The target is a replication-relaxation family protein from Terribacillus saccharophilus, and the binder is a 76-residue minibinder.

Target sequence: MNVQSERFRKRTEEILLRLARFEYATRPMMQDALNLGGERNANRILGRLESDNLIRSFRREKKVYTLTKKGAGMIGIDDLKHSREPYVHHILLRGQAWLDLGRPASWQVEQPIKFARYRIVPDAMYTDNIRHHFVEIDRTQRMTVNREKLKAYALLQHLHRQGSKEPPAVHYVTISETRAKKLRKMAEEEKALILISVAD

Starting binder sequence: MSKKERLIKALLKAAEKFGVKPTEIDDKKLYDEVIDGMVEVIEEGNLISVQISLDFVLNIPPEQKKKIIEDVIRNV

Everything that follows is computed, not measured: the structures are models, and each verdict on binding is a prediction taken from a model's own scoring of the interface.

Is the F56L variant an improvement over the starting binder, our first working design, for binding the target? The mutation sits on the binder's third helix.

Result: Yes, a large predicted improvement, so F56L joins the working design. Phe56 rests against the target's Phe115 and Leu159. Leu56 instead nestles among the target's Leu156, Leu159 and His160. Nearby, the binder's Thr23 now meets Gly163, while Glu44 trades its salt bridge with Lys114 for one with Arg119, which Glu40 gives up. A likely reason for the gain is that a smaller, flexible aliphatic side chain suits this leucine-rich patch better than a bulky ring.

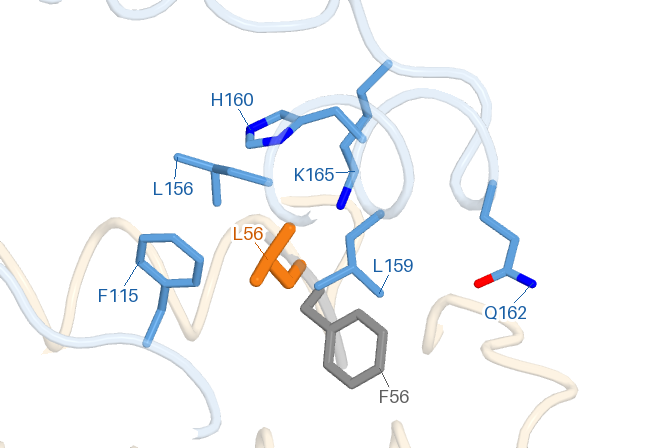
Close-up of F56L, with the old side chain in gray, the new one in orange and target residues including Leu156, Leu159 and His160 in blue. In every panel, a dashed line is a polar contact in that particular model; a bond that most other predictions lack is treated as absent in the text.

Now take the same position to the other extreme of size. Classify the effect of L56W on binding to the target as increased, decreased, or unchanged.

Result: Decreased, by prediction, and the working design keeps Leu56. Trp56 does pick up polar contacts: its side chain hydrogen-bonds to the backbone of the target's Leu159 and to Gln162. But it still packs only on Leu159, losing Leu156 and His160. The wide aromatic side chain probably fits this patch less well than leucine, and the new hydrogen bonds don't appear to make up for it.

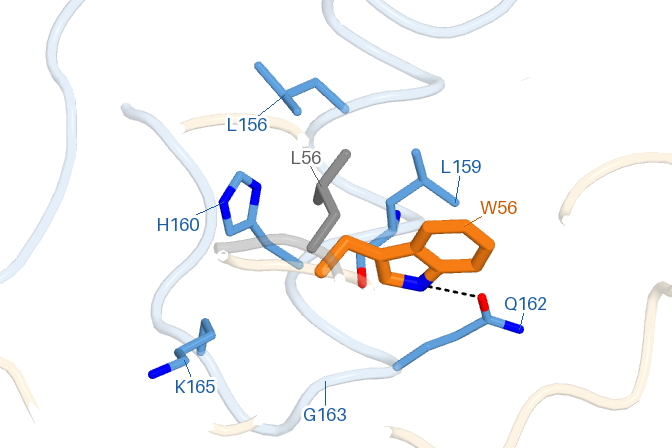
Close-up of L56W beside the target's Leu156, Leu159, His160 and Gln162.

Three residues back along the same helix is Ser53, which makes only slight contact with the target's Lys114 and Phe115. If we swap in the S53N variant, does the binder hold onto the target any differently?

Result: Yes, it is predicted to lose hold, and by a lot, so Ser53 stays. The model doesn't settle on a reliable placement for this variant, so there are no new contacts to read. One possibility is that the larger, polar asparagine is awkward in a snug spot beside Phe115, but the contacts can't confirm it.

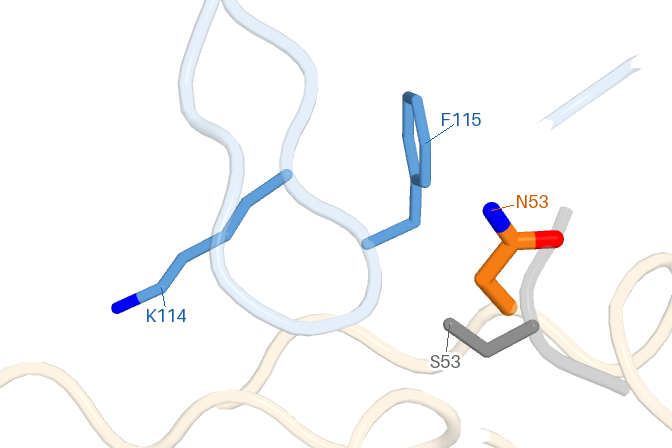
Close-up of S53N, laid onto the earlier design's pose, near the target's Lys114 and Phe115.

Quick question: does pairing I52P with L56V make the binder bind the target better? Both mutations fall on helix 3, where Ile52 packs on the target's Ile113 and Leu56 sits in its leucine patch.

Result: No, it is predicted to bind far worse, and neither mutation is kept. Pro52 leans on Phe134 and Leu156 instead of Ile113. Val56 keeps Leu159 and touches Phe115, but loses Leu156 and His160. Proline tends to disrupt a helix when placed within one, which is a plausible cause here, though the pair was never separated.

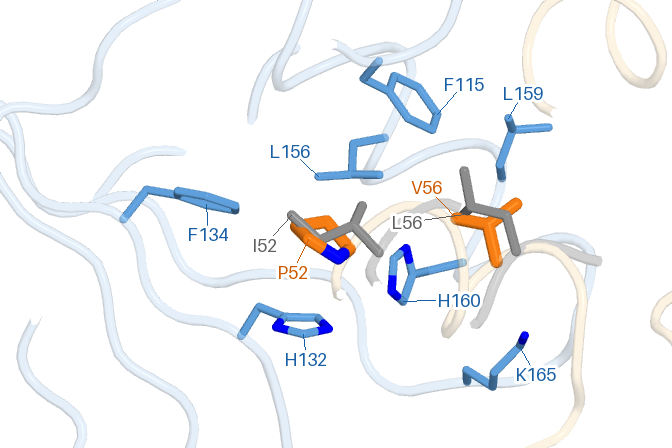
Close-up of I52P and L56V, with the target's Ile52-facing and Leu56-facing residues drawn, among them Phe134, Leu156 and Leu159.

Is the variant carrying T23V, G37S and I48N an improvement over the working design for binding the target? Position 23 is in the loop before helix 2, position 37 is on helix 2, and position 48 is on helix 3.

Result: Yes, a predicted improvement, and all three mutations are carried forward. Val23 keeps the contact with the target's Gly163. Gly37 only grazes Ala116, whereas Ser37 packs on Phe115 and Ala116 and its side chain hydrogen-bonds to Ala116's backbone. Ile48 packs on Gln111 and Met125; Asn48 keeps Met125 and hydrogen-bonds to Gln108. The two new polar side chains may be answering polar groups on the target, but the three mutations share the credit.

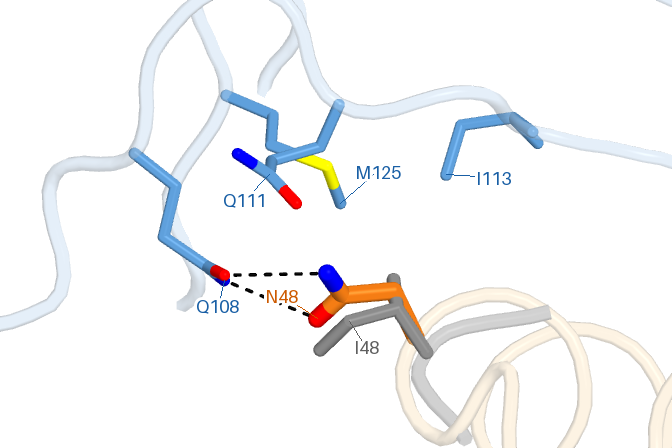
Close-up of I48N, with the target's Gln108, Gln111, Ile113 and Met125.

Classify the effect of E33W together with L56Q on binding to the target as increased, decreased, or unchanged. Glu33 lies on helix 2, against the target's Ala116 and Arg117.

Result: Decreased, and by a large predicted margin; the working design is unchanged. Trp33 still covers Ala116 and Arg117, so the contact list shows little difference there. Gln56 keeps Leu159 but loses Leu156 and His160. A polar amide is probably a poor match for a greasy patch, although the tryptophan may share the blame.

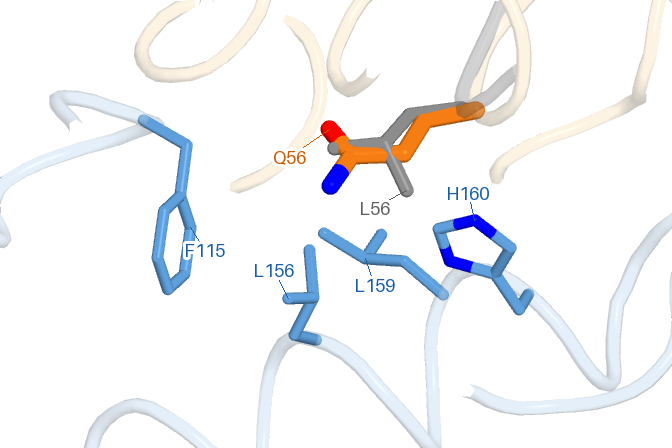
Close-up of L56Q near the target's Phe115, Leu156, Leu159 and His160.

If we swap in the variant with E24P and S37G, does the binder hold onto the target any differently? Glu24 is a loop residue that just grazes the target's Gln162; S37G returns position 37 to glycine.

Result: Yes, it is predicted to lose hold, so both mutations are dropped. Pro24 touches Gln162 as lightly as Glu24 did. Gly37, having no side chain to offer, gives up the hydrogen bond to Ala116's backbone and the packing on Phe115. The binder's Ile25 also comes away from Leu159. The loss of Ser37's contacts is a reasonable suspect, but the proline could contribute too.

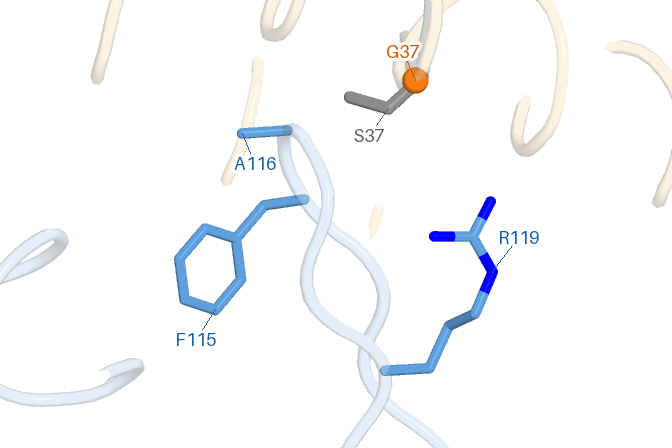
Close-up of S37G beside the target's Phe115, Ala116 and Arg119.

Quick question: does combining V34Y with N46P make the binder bind the target better? Val34, on helix 2, lightly touches the target's Ala116 and Leu159. Asn46, in the loop between helices 2 and 3, uses its side chain to hydrogen-bond to the backbone of Pro112.

Result: No, it is predicted to bind far worse, and the working design stands. Tyr34 gains firmer packing on Leu159, and Pro46 packs on Pro112 but cannot replace the side-chain hydrogen bond. Around them, Ile25 loses Leu159, Leu30 loses Leu155, and Glu44 loses its salt bridge with Lys114. The larger tyrosine may be pushing neighbors out of place, but the two mutations can't be told apart.

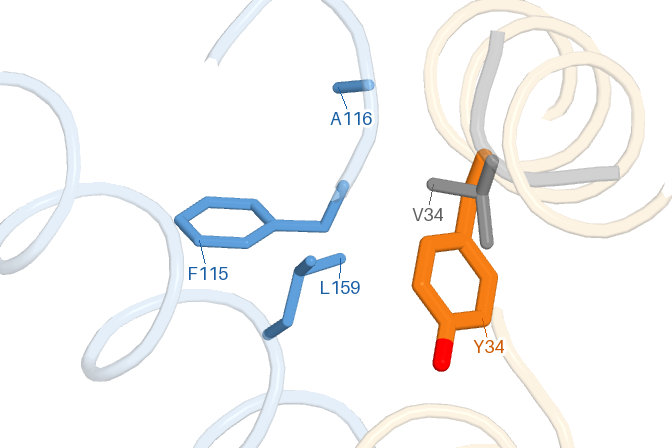
Close-up of V34Y near the target's Phe115, Ala116 and Leu159.

Is the E44R and L58Y variant an improvement over the working design for binding the target? Glu44, on helix 2, forms a salt bridge with the target's Lys114. Leu58, in the loop after helix 3, only brushes Lys165.

Result: No, it's a big step backward by prediction, and neither mutation is kept. Arg44 has no steady contact with the target, while Tyr58 brushes Lys165 just as Leu58 did. Elsewhere, Ile52 loses His132 and Leu56 loses His160. The charge reversal is the likelier problem, since arginine and Lys114 are both positive and should repel.

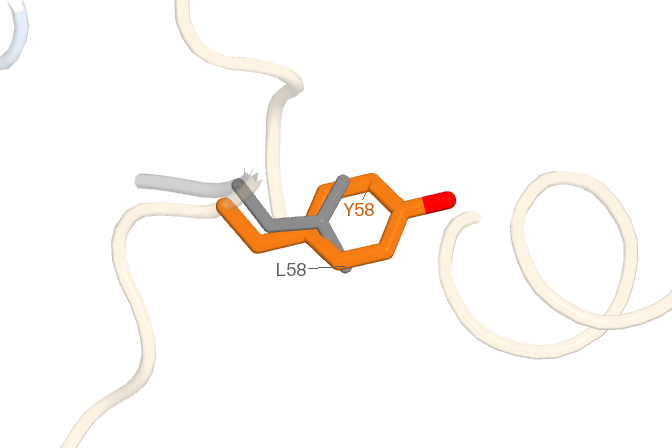
Close-up of L58Y, where no target residue is close enough to be drawn.

Classify the joint effect of S37G, D55S and N59S on binding to the target as increased, decreased, or unchanged. Asp55, on helix 3, hydrogen-bonds to the target's His132 and packs on Lys165; Asn59, in the following loop, lightly touches Gly163 and Lys165.

Result: Decreased, by prediction, so all three are set aside. Gly37 again lacks the contacts Ser37 makes with Phe115 and Ala116. Ser55 is left only grazing His160, and Ser59 keeps a light touch on Gly163 alone. Serine is shorter than aspartate and carries no charge, which may leave Lys165 without a partner, but the three losses are tangled together.

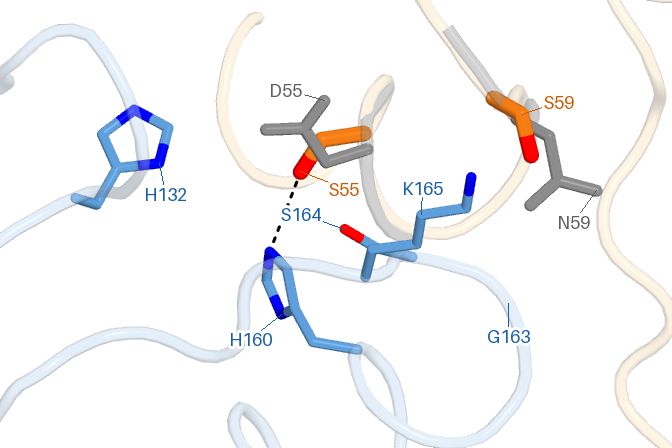
Close-up of D55S and N59S, with the target's His132, His160, Gly163, Ser164 and Lys165.

If we swap in the variant with D26Q, E40M and L56Y, does the binder hold onto the target any differently? Asp26 is a loop residue barely in reach of the target's Gln162, and Glu40, on helix 2, forms a salt bridge with Arg119.

Result: Yes, it is predicted to lose hold, and the working design stays put. Gln26 has no steady contact. Met40 only skims Lys114 and Arg119, since an uncharged side chain can't form a salt bridge. Tyr56 packs on Phe115 and Leu159 but misses Leu156 and His160. The missing charge at 40 and the aromatic ring at 56 are both plausible causes.

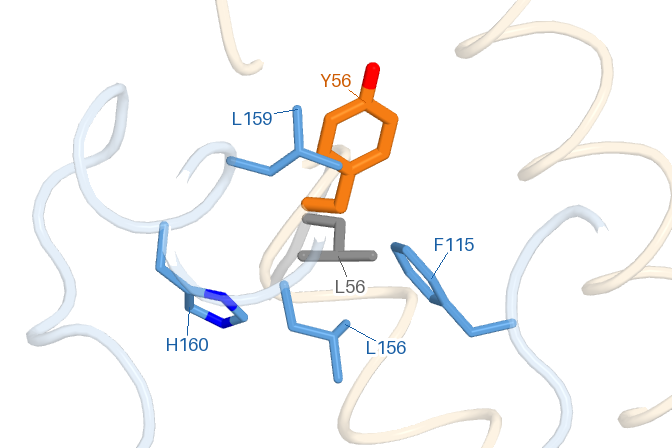
Close-up of L56Y beside the target's Phe115, Leu156, Leu159 and His160.

Quick question: do V34A, N48S and S53A together make the binder bind the target better? Each one trims a side chain.

Result: No, it is predicted to bind far worse, and none is carried forward. Ser48 still hydrogen-bonds to the target's Gln108 and packs on Met125, adding Gln111, so its contacts don't explain the drop. Ala34 loses its light touch on Leu159, and Ala53 has no steady contact at all. Ile25 and Leu56 also lose some packing. Lost bulk at 34 and 53 may matter, but the contacts account for only part of so large a fall.

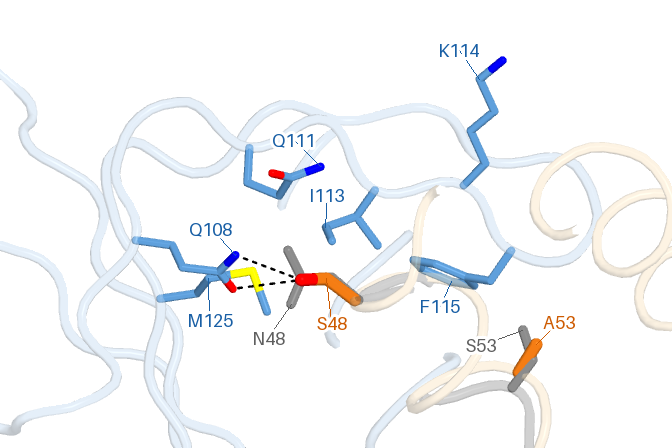
Close-up of N48S and S53A, with the target's Gln108, Gln111, Lys114, Phe115 and Met125 among the residues drawn.

Is the variant with V23K, E33D and E40S an improvement over the working design for binding the target?

Result: No, it's a step backward by prediction, and the working design holds. Lys23 still packs on the target's Gly163. Asp33 keeps Ala116 but no longer reaches Arg117, consistent with its shorter side chain. Ser40 makes no steady contact, so the salt bridge with Arg119 is gone. Weaker pairing with the target's two arginines is a fair guess at the cause, though no single mutation is isolated.

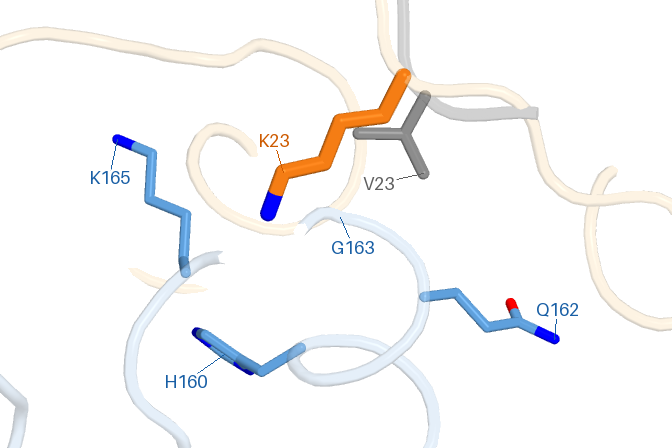
Close-up of V23K near the target's His160, Gln162, Gly163 and Lys165.

Here position 33 is tested alone. Classify the effect of E33V on binding to the target as increased, decreased, or unchanged.

Result: Decreased, by prediction, so Glu33 stays. Val33 keeps its packing on the target's Ala116 but loses Arg117. Glu40's salt bridge with Arg119 and Asp55's packing on Lys165 disappear as well. With nothing else mutated, the drop belongs to this change: a purely hydrophobic side chain probably suits a spot beside an arginine poorly.

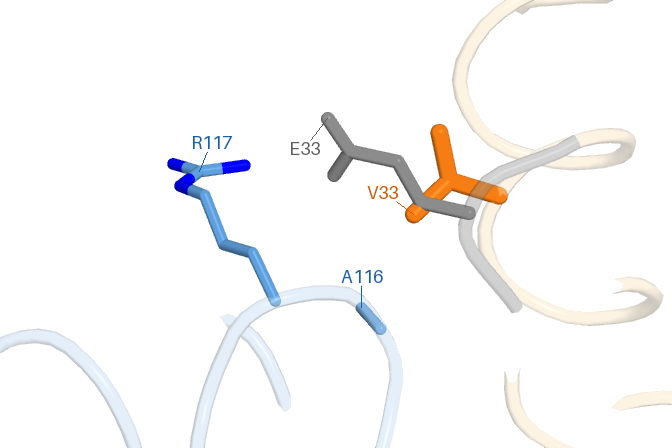
Close-up of E33V beside the target's Ala116 and Arg117.

If we swap in the variant with V23H, E40Q and E44M, does the binder hold onto the target any differently?

Result: Yes, it is predicted to lose hold, and the three mutations are discarded. His23 keeps the target's Gly163 and adds Lys165. Gln40 turns from Arg119 to Lys114, forming a hydrogen bond there, and Met44 loses steady contact altogether. Two salt bridges vanish at once, and removing two negative charges opposite a basic stretch is the likeliest reason.

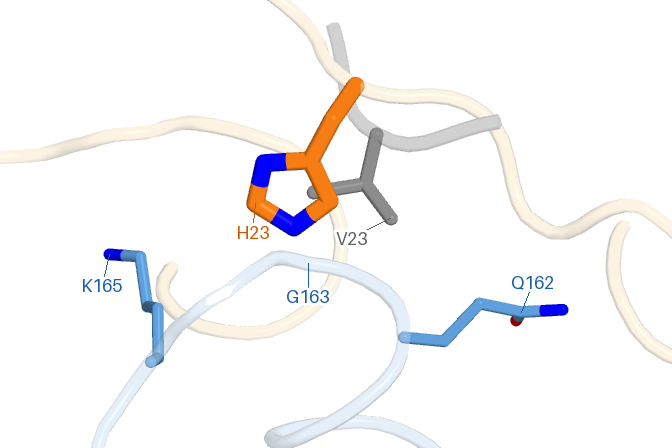
Close-up of V23H near the target's Gln162, Gly163 and Lys165.

Quick question: does Q51E with S53T make the binder bind the target better? Both are on helix 3, with Gln51 packed on the target's His132 and Ser53 lightly touching Lys114 and Phe115.

Result: Yes, binding is predicted to go up, and both mutations enter the working design. Glu51 packs on His132 as glutamine did. Thr53 now packs properly on Phe115, perhaps because its extra methyl group gives the ring something to rest on. The negative charge at 51 may also help, but the pair is not separated.

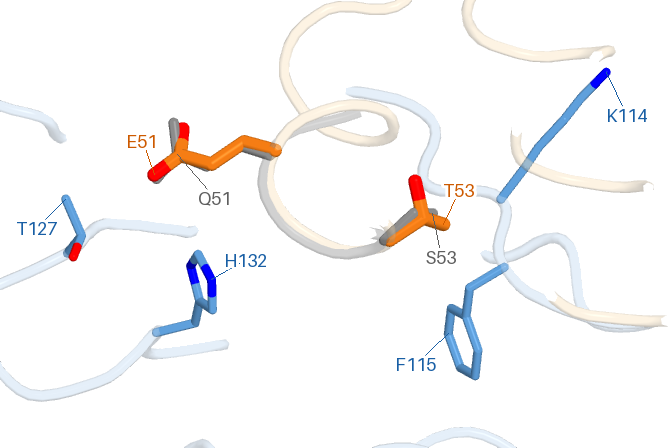
Close-up of Q51E and S53T, with the target's Lys114, Phe115, Thr127 and His132.

Is the variant with E33Q, D55E and L56I an improvement over the working design for binding the target? In the current model, Glu33 also forms a salt bridge with the target's Arg117.

Result: No, it's predicted to be on par, so the working design is kept as it is. Gln33 holds Ala116 but loses Arg117. Glu55 keeps its hydrogen bond to His132 and adds one to His160, though it leaves Lys165. Ile56 keeps only Leu159. These gains and losses may roughly cancel; all three replacements stay close in character to the originals.

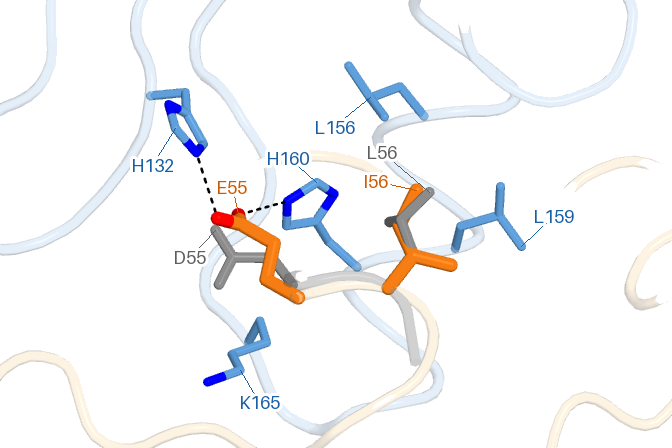
Close-up of D55E and L56I, with the target's His132, Leu156, Leu159, His160 and Lys165.

Classify the combined effect of E33T, E40R and E51K on binding to the target as increased, decreased, or unchanged.

Result: Decreased, with a large predicted loss, and the working design stands. Thr33 keeps Ala116 but loses Arg117. Arg40 and Lys51 have no steady contact, where Glu40 had a salt bridge with Arg119 and Glu51 packed on His132. Three negative charges are gone and two positive ones have arrived near a target surface that is itself basic, so repulsion is a sensible explanation for the set.

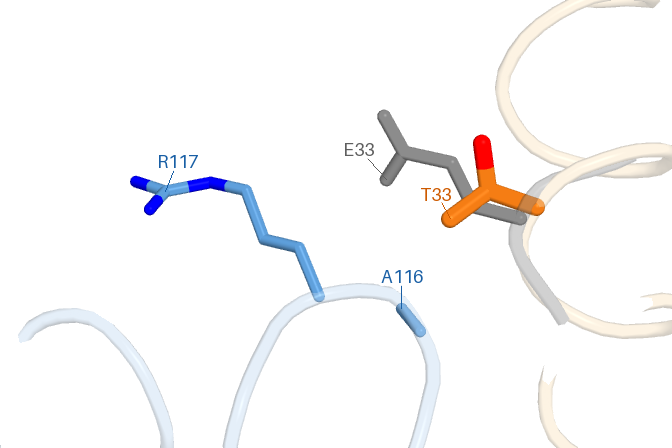
Close-up of E33T beside the target's Ala116 and Arg117.

The overall best is therefore the working design with T23V, G37S, I48N, Q51E, S53T and F56L, predicted to bind far better than the starting binder.

Final binder sequence: MSKKERLIKALLKAAEKFGVKPVEIDDKKLYDEVIDSMVEVIEEGNLNSVEITLDLVLNIPPEQKKKIIEDVIRNV

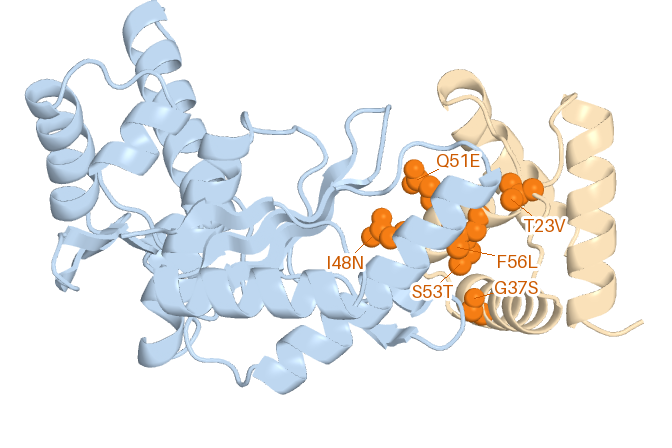
The whole final complex, with the target in pale blue, the binder in pale orange and the side chains that differ from the start as orange spheres.

What does this target want from a binder? The predictions favor a greasy anchor on helix 3 and a row of negative charge on helix 2. At position 56, leucine does best against the target's Leu156, Leu159 and His160. Tryptophan alone is worse, phenylalanine is much worse, and tyrosine, valine and glutamine appear only in losing combinations; isoleucine is tolerated in one mixed variant. Ile52 fills the neighboring hydrophobic space, and proline there is best avoided.

On helix 2, glutamates at 40 and 44 face Arg119 and Lys114. Every variant that replaces either one is predicted to be worse, always alongside other mutations, and positive replacements come with large losses. Glu33 sits by Arg117: valine there is worse on its own, while glutamine passes in company. Ser37 looks useful for its hydrogen bond to Ala116's backbone, since both variants that return it to glycine fall back.

Position 53 is touchy. Threonine arrives with a gain, asparagine alone is a large loss, and alanine appears in a losing set. Polar side chains at 46 and 48 reach Pro112's backbone and Gln108, and an acid at 55 can hydrogen-bond to His132. The predictions advise against adding positive charge near Lys114 and Arg119, or putting polar or bulky aromatic groups into the leucine patch.